User: The target is a DUF192 domain-containing protein from Methylophilus. Its site mixes aromatic and aliphatic side chains with histidines and positive charges, so a binder has to cover greasy surface while accommodating polar groups. The binder is a nanobody.

Target sequence: MKVMILHSQRTIVSTLNVAEGYFSRLRGLMFRKALNSGEGLLIKPCKQIHTHFMRFPIDAIFMDHKNVVIHIEHGLRPWKITPFYKQALSVLEVNQGCAVDINLGDTLEIVK

Starting nanobody: QVQLVESGGGSVQPGESLRLSCQASGRNANFIVMAWYRQAPGKQRELVARIAYNGNTDYGDSAWGRFTISRDNTRNTVYLQMTSLNVEDTAVYYCNGLGFPYDDDGGFAEYWGRGTQVTVSS

Folding the sequences together gives this model.
């Protein structure tokens, strides 16, 4: 699965993993050494994330139920907890810098 | 509702040891990370140690080489074994936990205990 910016058709994730189970959503990217190039993790449902025991910073993209971007944490460092975003339904986690071309109000599309 | 209750604090002499315990109570509290923090009089609260559900640890500078954190996931209990205590270790020690206590659709919840006093003096 891939993630693309709808308006530009740019691919931002070429290898998407999805965390939907209770424990997989809690774990997220804990203990991993890195995300590979083009790799992303979609956490769904999700309105808040933590970076405890993460080994690298990330960009975290919060989206509503229509995959419209409502907040972006750029360069979120380990050992943080984000605010709780009531409007969010999912969060896409990518390598730091991968969200630089994404703006609030953009729609992200998940493509097979 | 989740509560964290510390125990094992007290007064000791320099060079002695203490073991702190923190018991979590409440249903469906899944603590991804449990930790000990401390606050000495007139100082900011500082990290002592953290432990993840899988046993991975992270130690603050003050704990290096002298303190060991451990946890029992079946009892939702975290321990802090303190050795070679000195006067600078005098502080209130706080248990901390990060988890989802009962809501699949909710965010993370952070819980703090009320603290336990450790006093090191001759």
């Amino acid at each position: 699965m891939k993630v693309m910016i709808l308006h530009s058709q740019r691919t931002i994730v070429s290898t998407l993993n999805v965390a939907e189970g209770y424990f997989s959503r809690l774990r997220g990217l804990m203990f991993r050494k890195a995300l590979n190039s083009g790799e992303g993790l979609l956490i769904k449902p999700c309105k808040q994330i933590h970076t405890h025991f993460m080994r690298f910073p990330i960009d975290a993209i919060f989206m509503d139920h229509k995959n419209v971007v409502i907040h972006i944490e750029h360069g979120l460092r380990p050992w943080k907890i984000t605010p709780f975003y009531k409007q969010a339904l999912s969060v896409l986690e990518v390598n730091q810098g991968c969200a630089v071309d994404i703006n609030l109000g953009d729609t992200l599309e998940i493509v097979k | 509702q989740v509560q964290l209750v510390e125990s094992g604090g007290g007064s000791v002499q320099p060079g002695e040891s203490l073991r702190l315990s923190c018991q979590a109570s409440g249903r469906n509290a899944n603590f991804i990370v449990m930790a000990w923090y401390r606050q000495a009089p007139g100082k900011q609260r500082e990290l002592v140690a953290r432990i993840a559900y899988n046993g991975n640890t992270d130690y603050g500078d003050s704990a290096w080489g002298r303190f060991t954190i451990s946890r029992d996931n079946t009892r939702n209990t975290v321990y802090l074994q303190m050795t070679s205590l000195n006067v600078e270790d005098t502080a209130v020690y706080y248990c901390n936990g990060l988890g989802f206590p009962y809501d699949d659709d909710g965010g993370f919840a952070e819980y703090w205990g009320r603290g336990t006093q450790v006093t090191v003096s001759s």

How do they meet?

Model: CDR1 and CDR2 cover a hydrophobic patch that includes target Met30, Phe31, Phe53 and Trp79. CDR3 reaches from the target helix bearing Tyr22, Arg25 and Leu26 to the loop around Gln48. Numbering is sequential along each chain, with no antibody scheme applied. Every structure and outcome here is computed, and no measured affinity backs them.

User: The starting design is the first incumbent. Take isoleucine in place of Asn56, aspartate in place of Gly106 and leucine in place of Phe108. Asn56 lies against target Phe31 and Phe53, Gly106 grazes Phe84, and Phe108 contacts Leu26, Gln48, Ile49 and His50. How does this variant compare?

Model: It is predicted to bind better and becomes the incumbent. Ile56 meets the same rings, and Asp106 only brushes target Lys47 and Phe84. Leu108 gives up Leu26 but keeps the loop contacts, including a backbone hydrogen bond to Gln48. Binder Ile32 and Tyr53 gain target Phe23, while Asp104 loses its salt bridge to Arg25. The nanobody may settle more favorably, but no single mutation can take the credit.

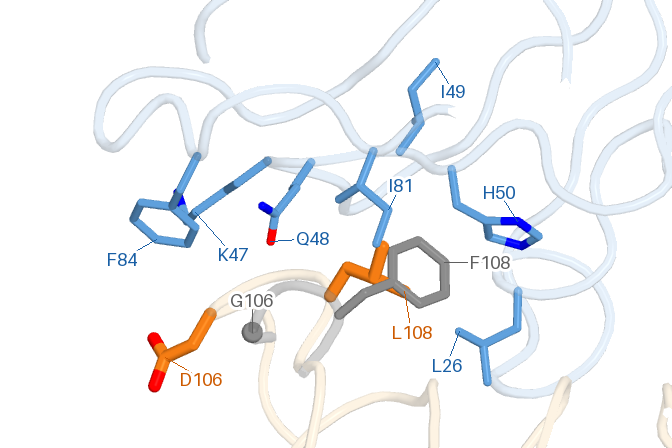
Leucine in place of Phe108 and aspartate in place of Gly106, with old side chains gray, new ones orange and target residues, including Gln48, His50 and Phe84, blue. Only one of the repeated predictions is pictured each time, with dashes for its possible hydrogen bonds; the description keeps to bonds found in a majority of the models.

User: In CDR2, Tyr53 touches target Phe23 and Phe31, and Asn54 touches Phe31. Does isoleucine in place of Tyr53, with valine in place of Asn54, reduce the predicted affinity?

Model: Yes, the predicted loss is large. The variant has no reliable placement on the target, so there are no new contacts to read. Losing the aromatic ring or straining the loop with adjacent beta-branched residues could be responsible.

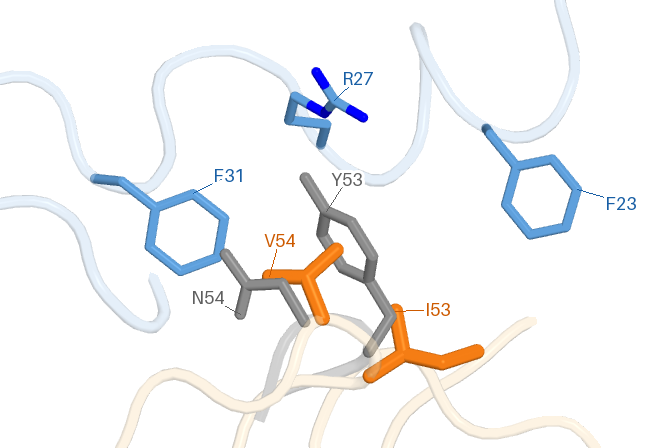
Isoleucine in place of Tyr53 and valine in place of Asn54, with target Phe23, Arg27 and Phe31.

User: Binder Asn28 skims target Tyr22, while Phe100 rests on Tyr22, Arg25 and Leu26. What do glycine in place of Asn28 and methionine in place of Phe100 do?

Model: They strengthen modelled binding, and both are carried forward. Gly28 has no lasting contact. Met100 keeps the helix contacts and adds a backbone hydrogen bond to Tyr22. Its flexible side chain may let the backbone approach more closely, though the glycine could also contribute.

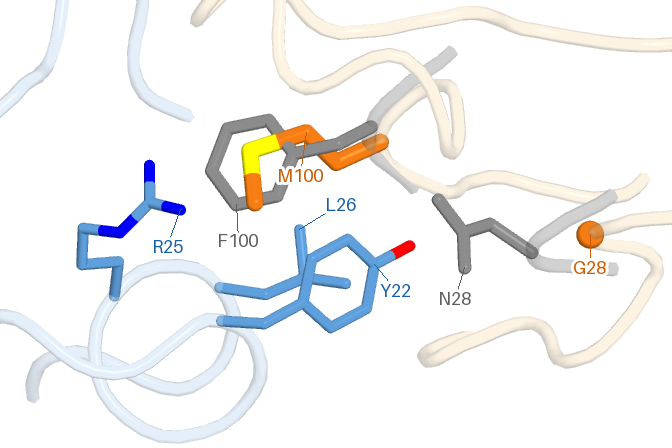
Methionine in place of Phe100 and glycine in place of Asn28, with target Tyr22, Arg25 and Leu26.

User: Ala52 in CDR2 sits against target Phe31 and Phe53. What is the expected outcome of threonine in place of Ala52?

Model: Binding is expected to be severely impaired, and no dependable pose emerges. The space beside those rings is probably too tight for a branched side chain, and may offer the hydroxyl no partner.

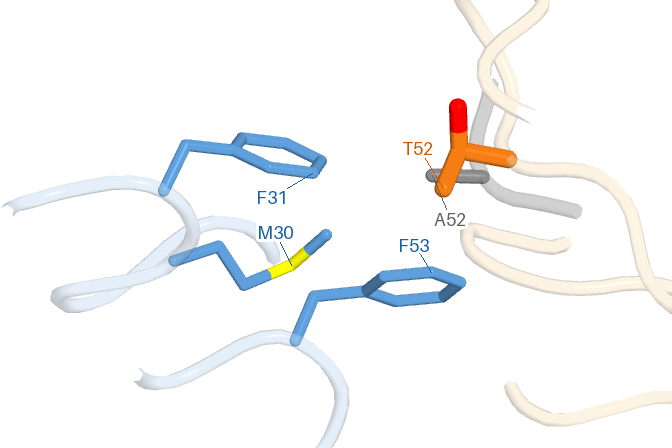
Threonine in place of Ala52, with target Met30, Phe31 and Phe53.

User: Binder Ile56 also leans on target Phe31 and Phe53. Would a variant with asparagine in place of Ile56 bind less well than the incumbent?

Model: No, it is predicted to bind about as well, and Ile56 stays. Asparagine reaches the same rings, which suggests that this position tolerates a polar or a greasy side chain and contributes little to the first variant's gain.

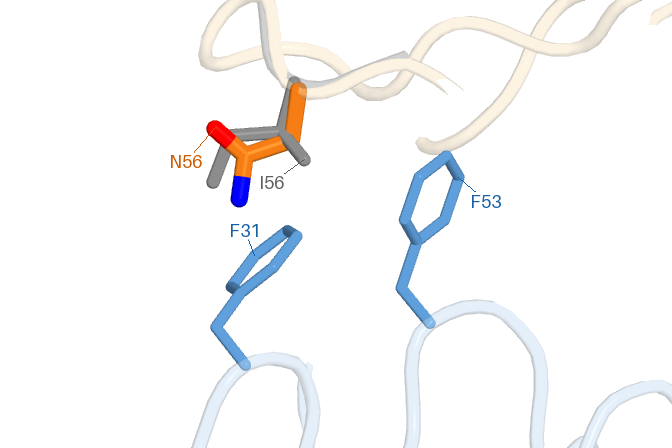
Asparagine in place of Ile56, with target Phe31 and Phe53.

User: Consider glycine in place of Asn30, leucine in place of Met100 and glycine in place of Asp106. Asn30 has no stable contact, and Met100 holds the helix. In this incumbent, Asp106 forms a salt bridge with target Arg25, lies along Pro45, Cys46 and Lys47, and shares a main-chain hydrogen bond with Lys47. How does the variant compare?

Model: Its computed binding is comparable, so the incumbent stands. Leu100 keeps target Tyr22 and Leu26 but loses Arg25 and the hydrogen bond. Gly106 pairs with the backbone of Lys47 and Gln48, and binder Asp105 gains Phe84. A loss at the helix may cancel a gain at the loop.

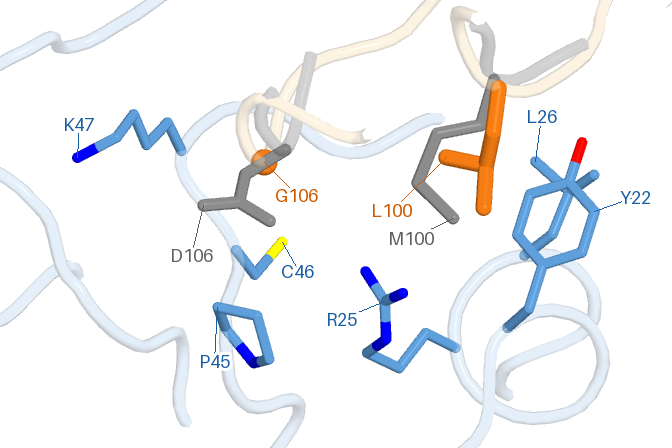
Glycine in place of Asp106 and leucine in place of Met100, with target Tyr22, Arg25, Leu26 and Lys47.

User: Binder Ile51 only grazes target Phe53, and Asp105 brushes Lys47 and Phe84. Do leucine in place of Ile51 and tyrosine in place of Asp105 reduce affinity?

Model: Yes, predicted affinity drops. Leu51 remains at the margin, Tyr105 just reaches target Arg25, and binder Asp106 gains a salt bridge to Lys47. These contacts do not explain the decline.

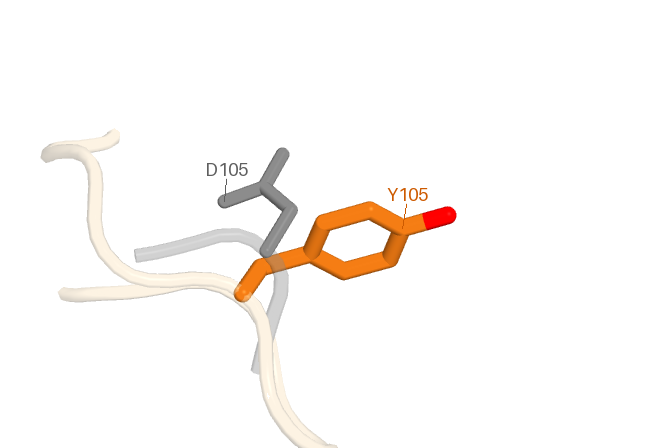
Tyrosine in place of Asp105, with no target residue near enough to draw.

User: What does glycine in place of Asp106 do alone, given the aspartate's contacts with target Arg25, Pro45, Cys46 and Lys47?

Model: It strengthens predicted binding and joins the incumbent. Gly106 hydrogen-bonds backbone to backbone with target Lys47 and Gln48. Binder Asp105 settles on Phe84, although Val33 loses His52. Glycine's conformational freedom probably allows a main-chain pairing worth more than the aspartate's contacts. In hindsight, this points to Leu108 as the useful mutation in the first variant, though only indirectly.

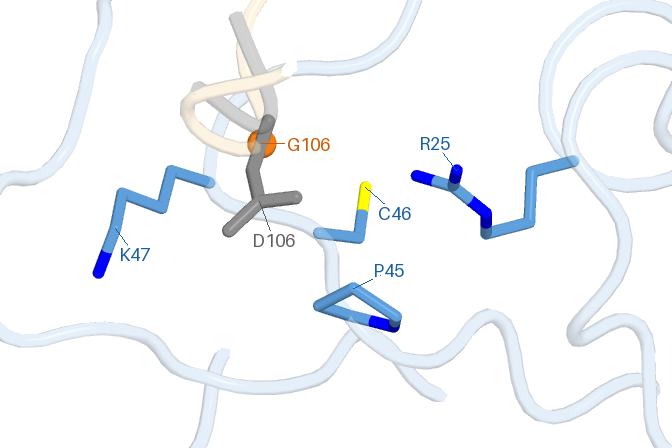
Glycine in place of Asp106, with target Arg25, Pro45, Cys46 and Lys47.

User: Give the expected outcome of leucine in place of Ala52, the binder residue tucked against target Phe31 and Phe53.

Model: Expected binding is far weaker, with no trustworthy pose. Since hydrophobic leucine fares as threonine does, size is a likelier obstacle than polarity.

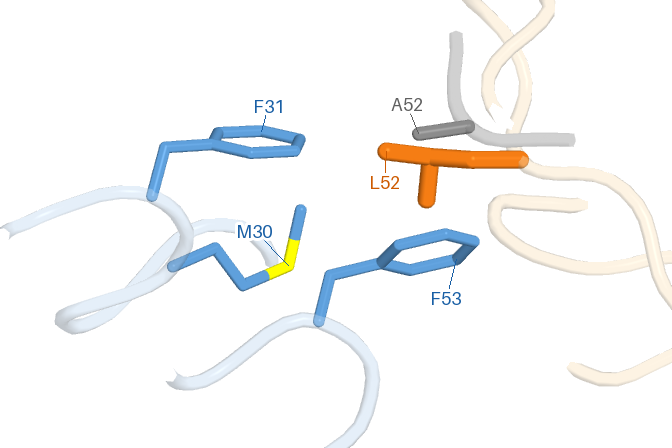
Leucine in place of Ala52, with target Met30, Phe31 and Phe53.

User: Now take valine in place of Ile51, phenylalanine in place of Asn54 and glutamine in place of Gly107. Ile51 skims target Phe53, Asn54 contacts Phe31, and Gly107 lightly touches Gln48 and Phe84. Would this variant bind less well?

Model: Yes, less well by prediction. Val51 stays peripheral, Phe54 spreads over target Leu26, Arg27 and Phe31, Gln107 meets Phe84, and binder Asn30 gains Tyr22. However, binder Ile32, Arg50 and Tyr53 lose target Phe23, Phe53 and Phe31, respectively. The new contacts may come at the expense of better ones.

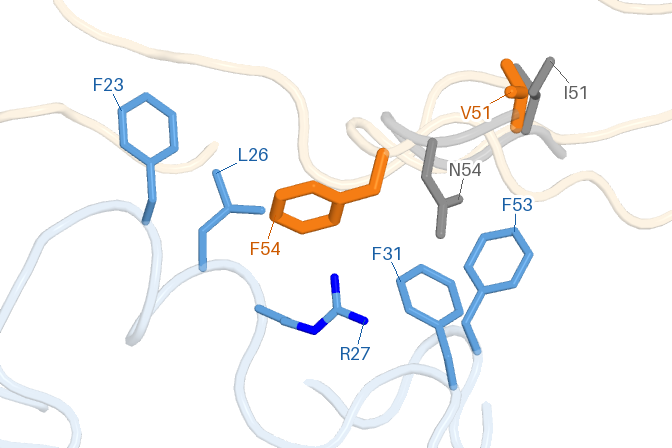
Phenylalanine in place of Asn54 and valine in place of Ile51, with target Leu26, Arg27, Phe31 and Phe53.

User: In the nanobody's CDR1, neither Ala29 nor Phe31 holds a contact with the target. With serine in place of Ala29 and leucine in place of Phe31, how does binding compare?

Model: It is modelled as comparable, and neither mutation is kept. The new residues do not engage the target either, which probably explains the tolerance, although binder Ile32 slips off target Phe23.

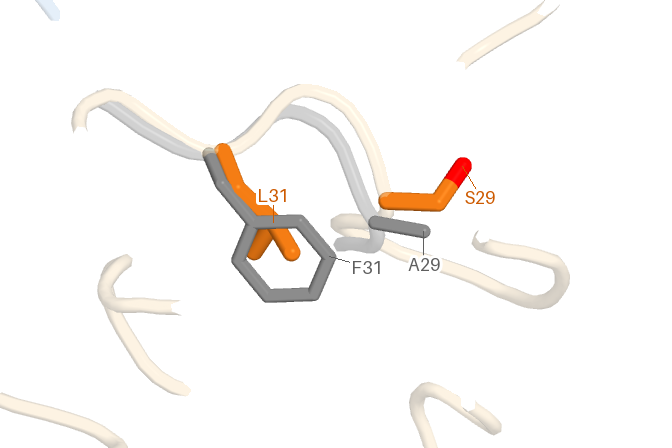
Serine in place of Ala29 and leucine in place of Phe31 in the binder, with no target residue close enough to show.

User: Binder Arg50 lies on target Phe53 and Trp79, Asp104 pairs with Arg25, and Asp105 touches Phe84. Do tyrosine in place of Arg50, glycine in place of Asp104 and threonine in place of Asp105 reduce affinity?

Model: Yes, computed affinity falls. Tyr50 meets the same rings, but Gly104 loses the salt bridge and Thr105 only brushes target Lys47 and Phe84. Binder Asp58 also leaves Phe53. Removing acids near a positive surface could hurt, as could losing the arginine, and this variant cannot separate the effects.

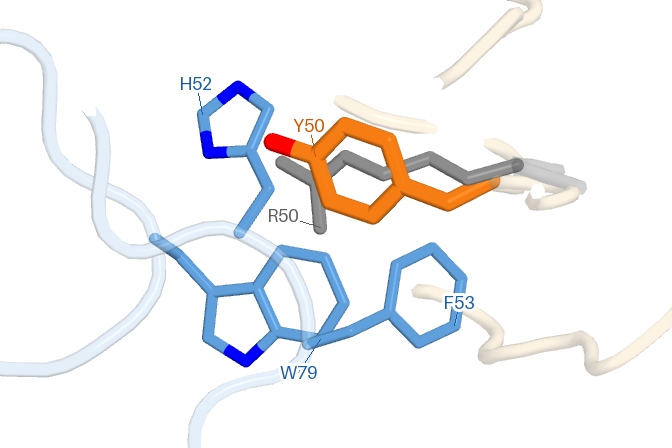
Tyrosine in place of Arg50, with target His52, Phe53 and Trp79.

User: What is expected from glutamate in place of Asp104 and arginine in place of Leu108? Asp104 bridges to target Arg25, while Leu108 covers Gln48, Ile49 and His50 and makes a backbone hydrogen bond to Gln48.

Model: Binding is expected to be greatly impaired. Glu104 finds no steady partner, and Arg108 merely grazes Gln48, without the packing or the hydrogen bond. A long, charged side chain in leucine's seat may dislodge CDR3, though the longer acid could share the blame.

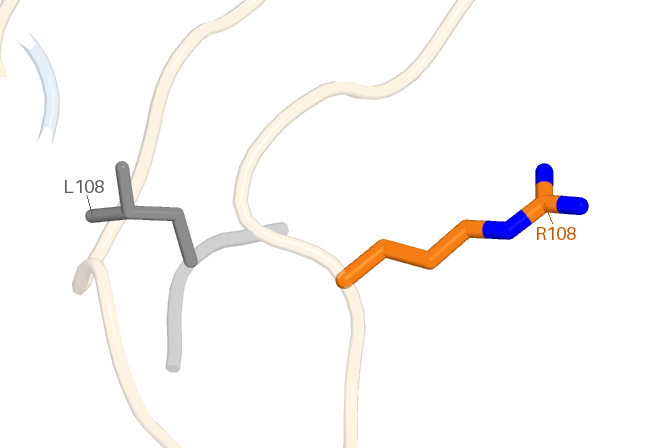
Arginine in place of Leu108, with the old binder overlaid on the new pose and no target residue near enough to draw.

User: Pro101 in CDR3 makes no persistent contact with the target. Would a variant with leucine in place of Pro101 bind less well?

Model: Yes, it is predicted to bind far less well. Leu101 makes no steady contact either, and binder Asp105 loses target Phe84, which hardly accounts for so large a drop. Proline restricts the backbone, so it may hold CDR3 in the shape its neighbors need.

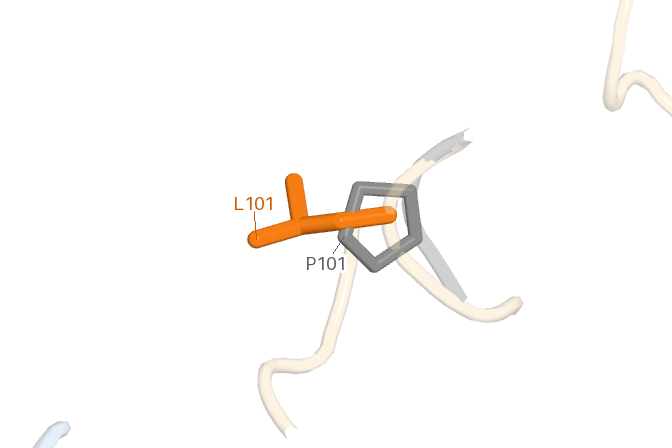
Leucine in place of Pro101, with no target residue within drawing range.

User: What does tyrosine in place of Arg50 do by itself, where the arginine lies against target Phe53 and Trp79?

Model: It weakens modelled binding. Tyr50 retains those partners and binder Val33 regains target His52, so lost contacts are not the evident cause. Arginine may offer a cation–pi attraction to the rings that neutral tyrosine cannot.

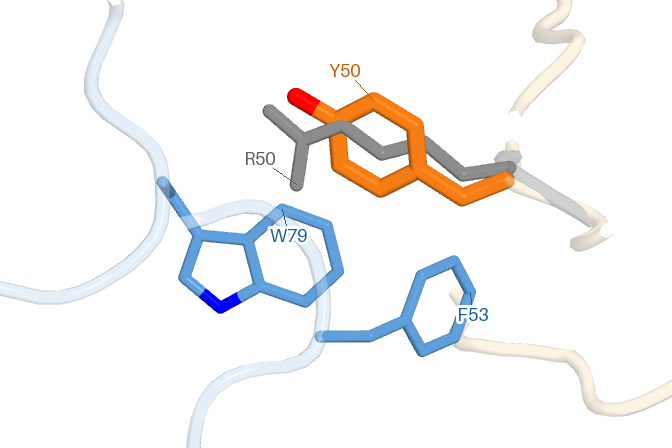
Tyrosine in place of Arg50, with target Phe53 and Trp79.

User: Binder Asp105 rests on target Phe84, and Gly106 pairs with the backbone of Lys47 and Gln48. With tryptophan in place of Asp105 and aspartate in place of Gly106, how does the variant compare?

Model: It is predicted to bind worse than the incumbent. Trp105 only skims target Arg25. Asp106 lies along Pro45, Cys46 and Lys47, with a salt bridge and a main-chain bond to Lys47, but the bond to Gln48 is gone. Binder Asp104 also loses Arg25. This fits the preference for glycine at 106, although tryptophan may add its own cost.

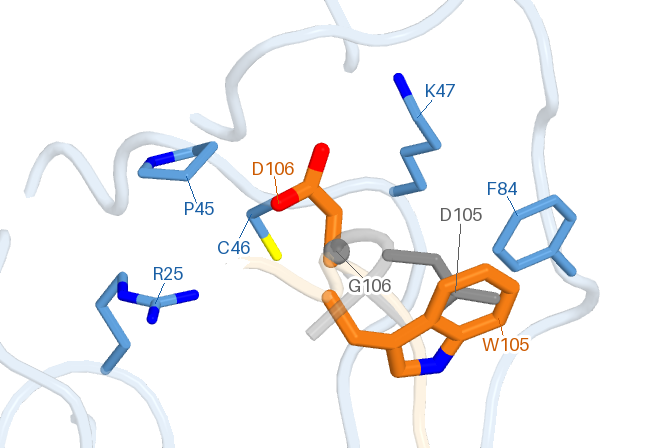
Aspartate in place of Gly106 and tryptophan in place of Asp105, with target Arg25, Lys47 and Phe84.

User: Binder Ile51 has marginal contact with target Phe53, and Asn54 sits on Phe31. Do tryptophan in place of Ile51 and valine in place of Asn54 reduce affinity?

Model: Yes, predicted affinity falls sharply. Trp51 still scarcely reaches Phe53, and Val54 has no stable contact. Binder Ile32, Tyr53 and Asp58 lose target Phe23, Phe31 and Trp79, respectively, suggesting a distorted CDR2. Both variants containing Val54 fare very poorly, but neither isolates it.

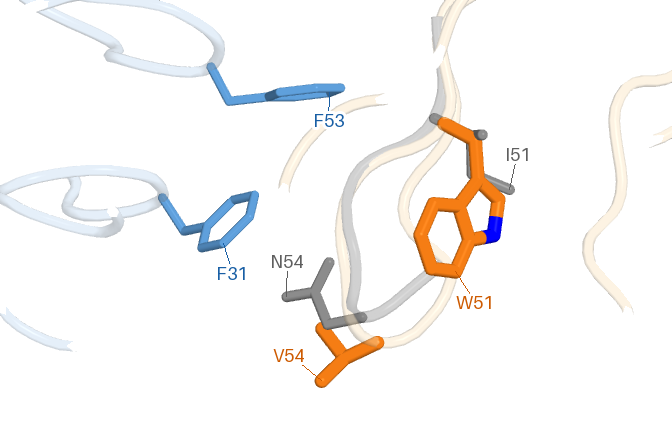
Valine in place of Asn54 and tryptophan in place of Ile51, with target Phe31 and Phe53.

User: Which design comes out best overall?

Model: It is the incumbent with glycine in place of Asn28, isoleucine in place of Asn56, methionine in place of Phe100 and leucine in place of Phe108, with position 106 back at its original glycine. It is predicted to bind far better than the starting nanobody, and its interface is modelled with confidence.

Final sequence: QVQLVESGGGSVQPGESLRLSCQASGRGANFIVMAWYRQAPGKQRELVARIAYNGITDYGDSAWGRFTISRDNTRNTVYLQMTSLNVEDTAVYYCNGLGMPYDDDGGLAEYWGRGTQVTVSS

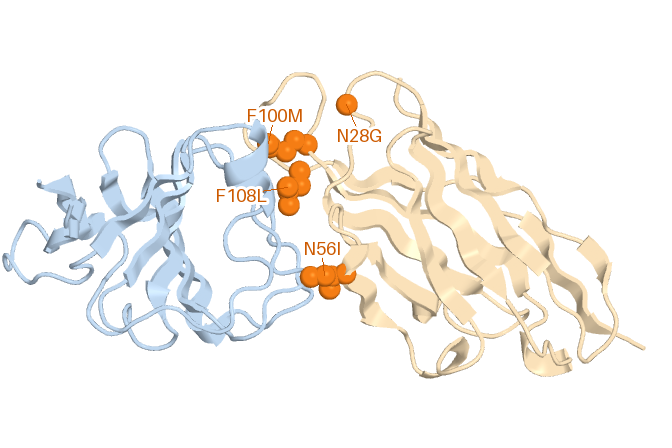
The whole final complex, with the target pale blue, the binder pale orange and side chains that differ from the start as orange spheres.

User: What does this target want from a binder?

Model: At target Phe31, Phe53 and Trp79, the predictions favor a closely fitting CDR2, with tiny alanine at 52 and arginine over tyrosine at 50. Position 56 accepts isoleucine or asparagine. Binder Ile51, Tyr53 and Asn54 seem best retained, though that evidence comes from combined mutations. Binder Ile32, Val33, Asp58 and Leu98 also carry the interface, but no variant tests them.

In CDR3, the predictions favor proline at 101, probably for shape, and glycine at 106 for backbone pairing with target Lys47 and Gln48. Less directly, they support flexible methionine at 100 against the helix, aspartate at 104 opposite Arg25, aspartate at 105 beside Phe84, and leucine at 108 against Gln48, Ile49 and His50.

They argue against larger residues at 52 and, more tentatively, against aromatic bulk at 105, valine at 54 and arginine at 108. Extra contacts do not guarantee better predicted binding, and a residue with no steady contact of its own can still be among the costliest to replace.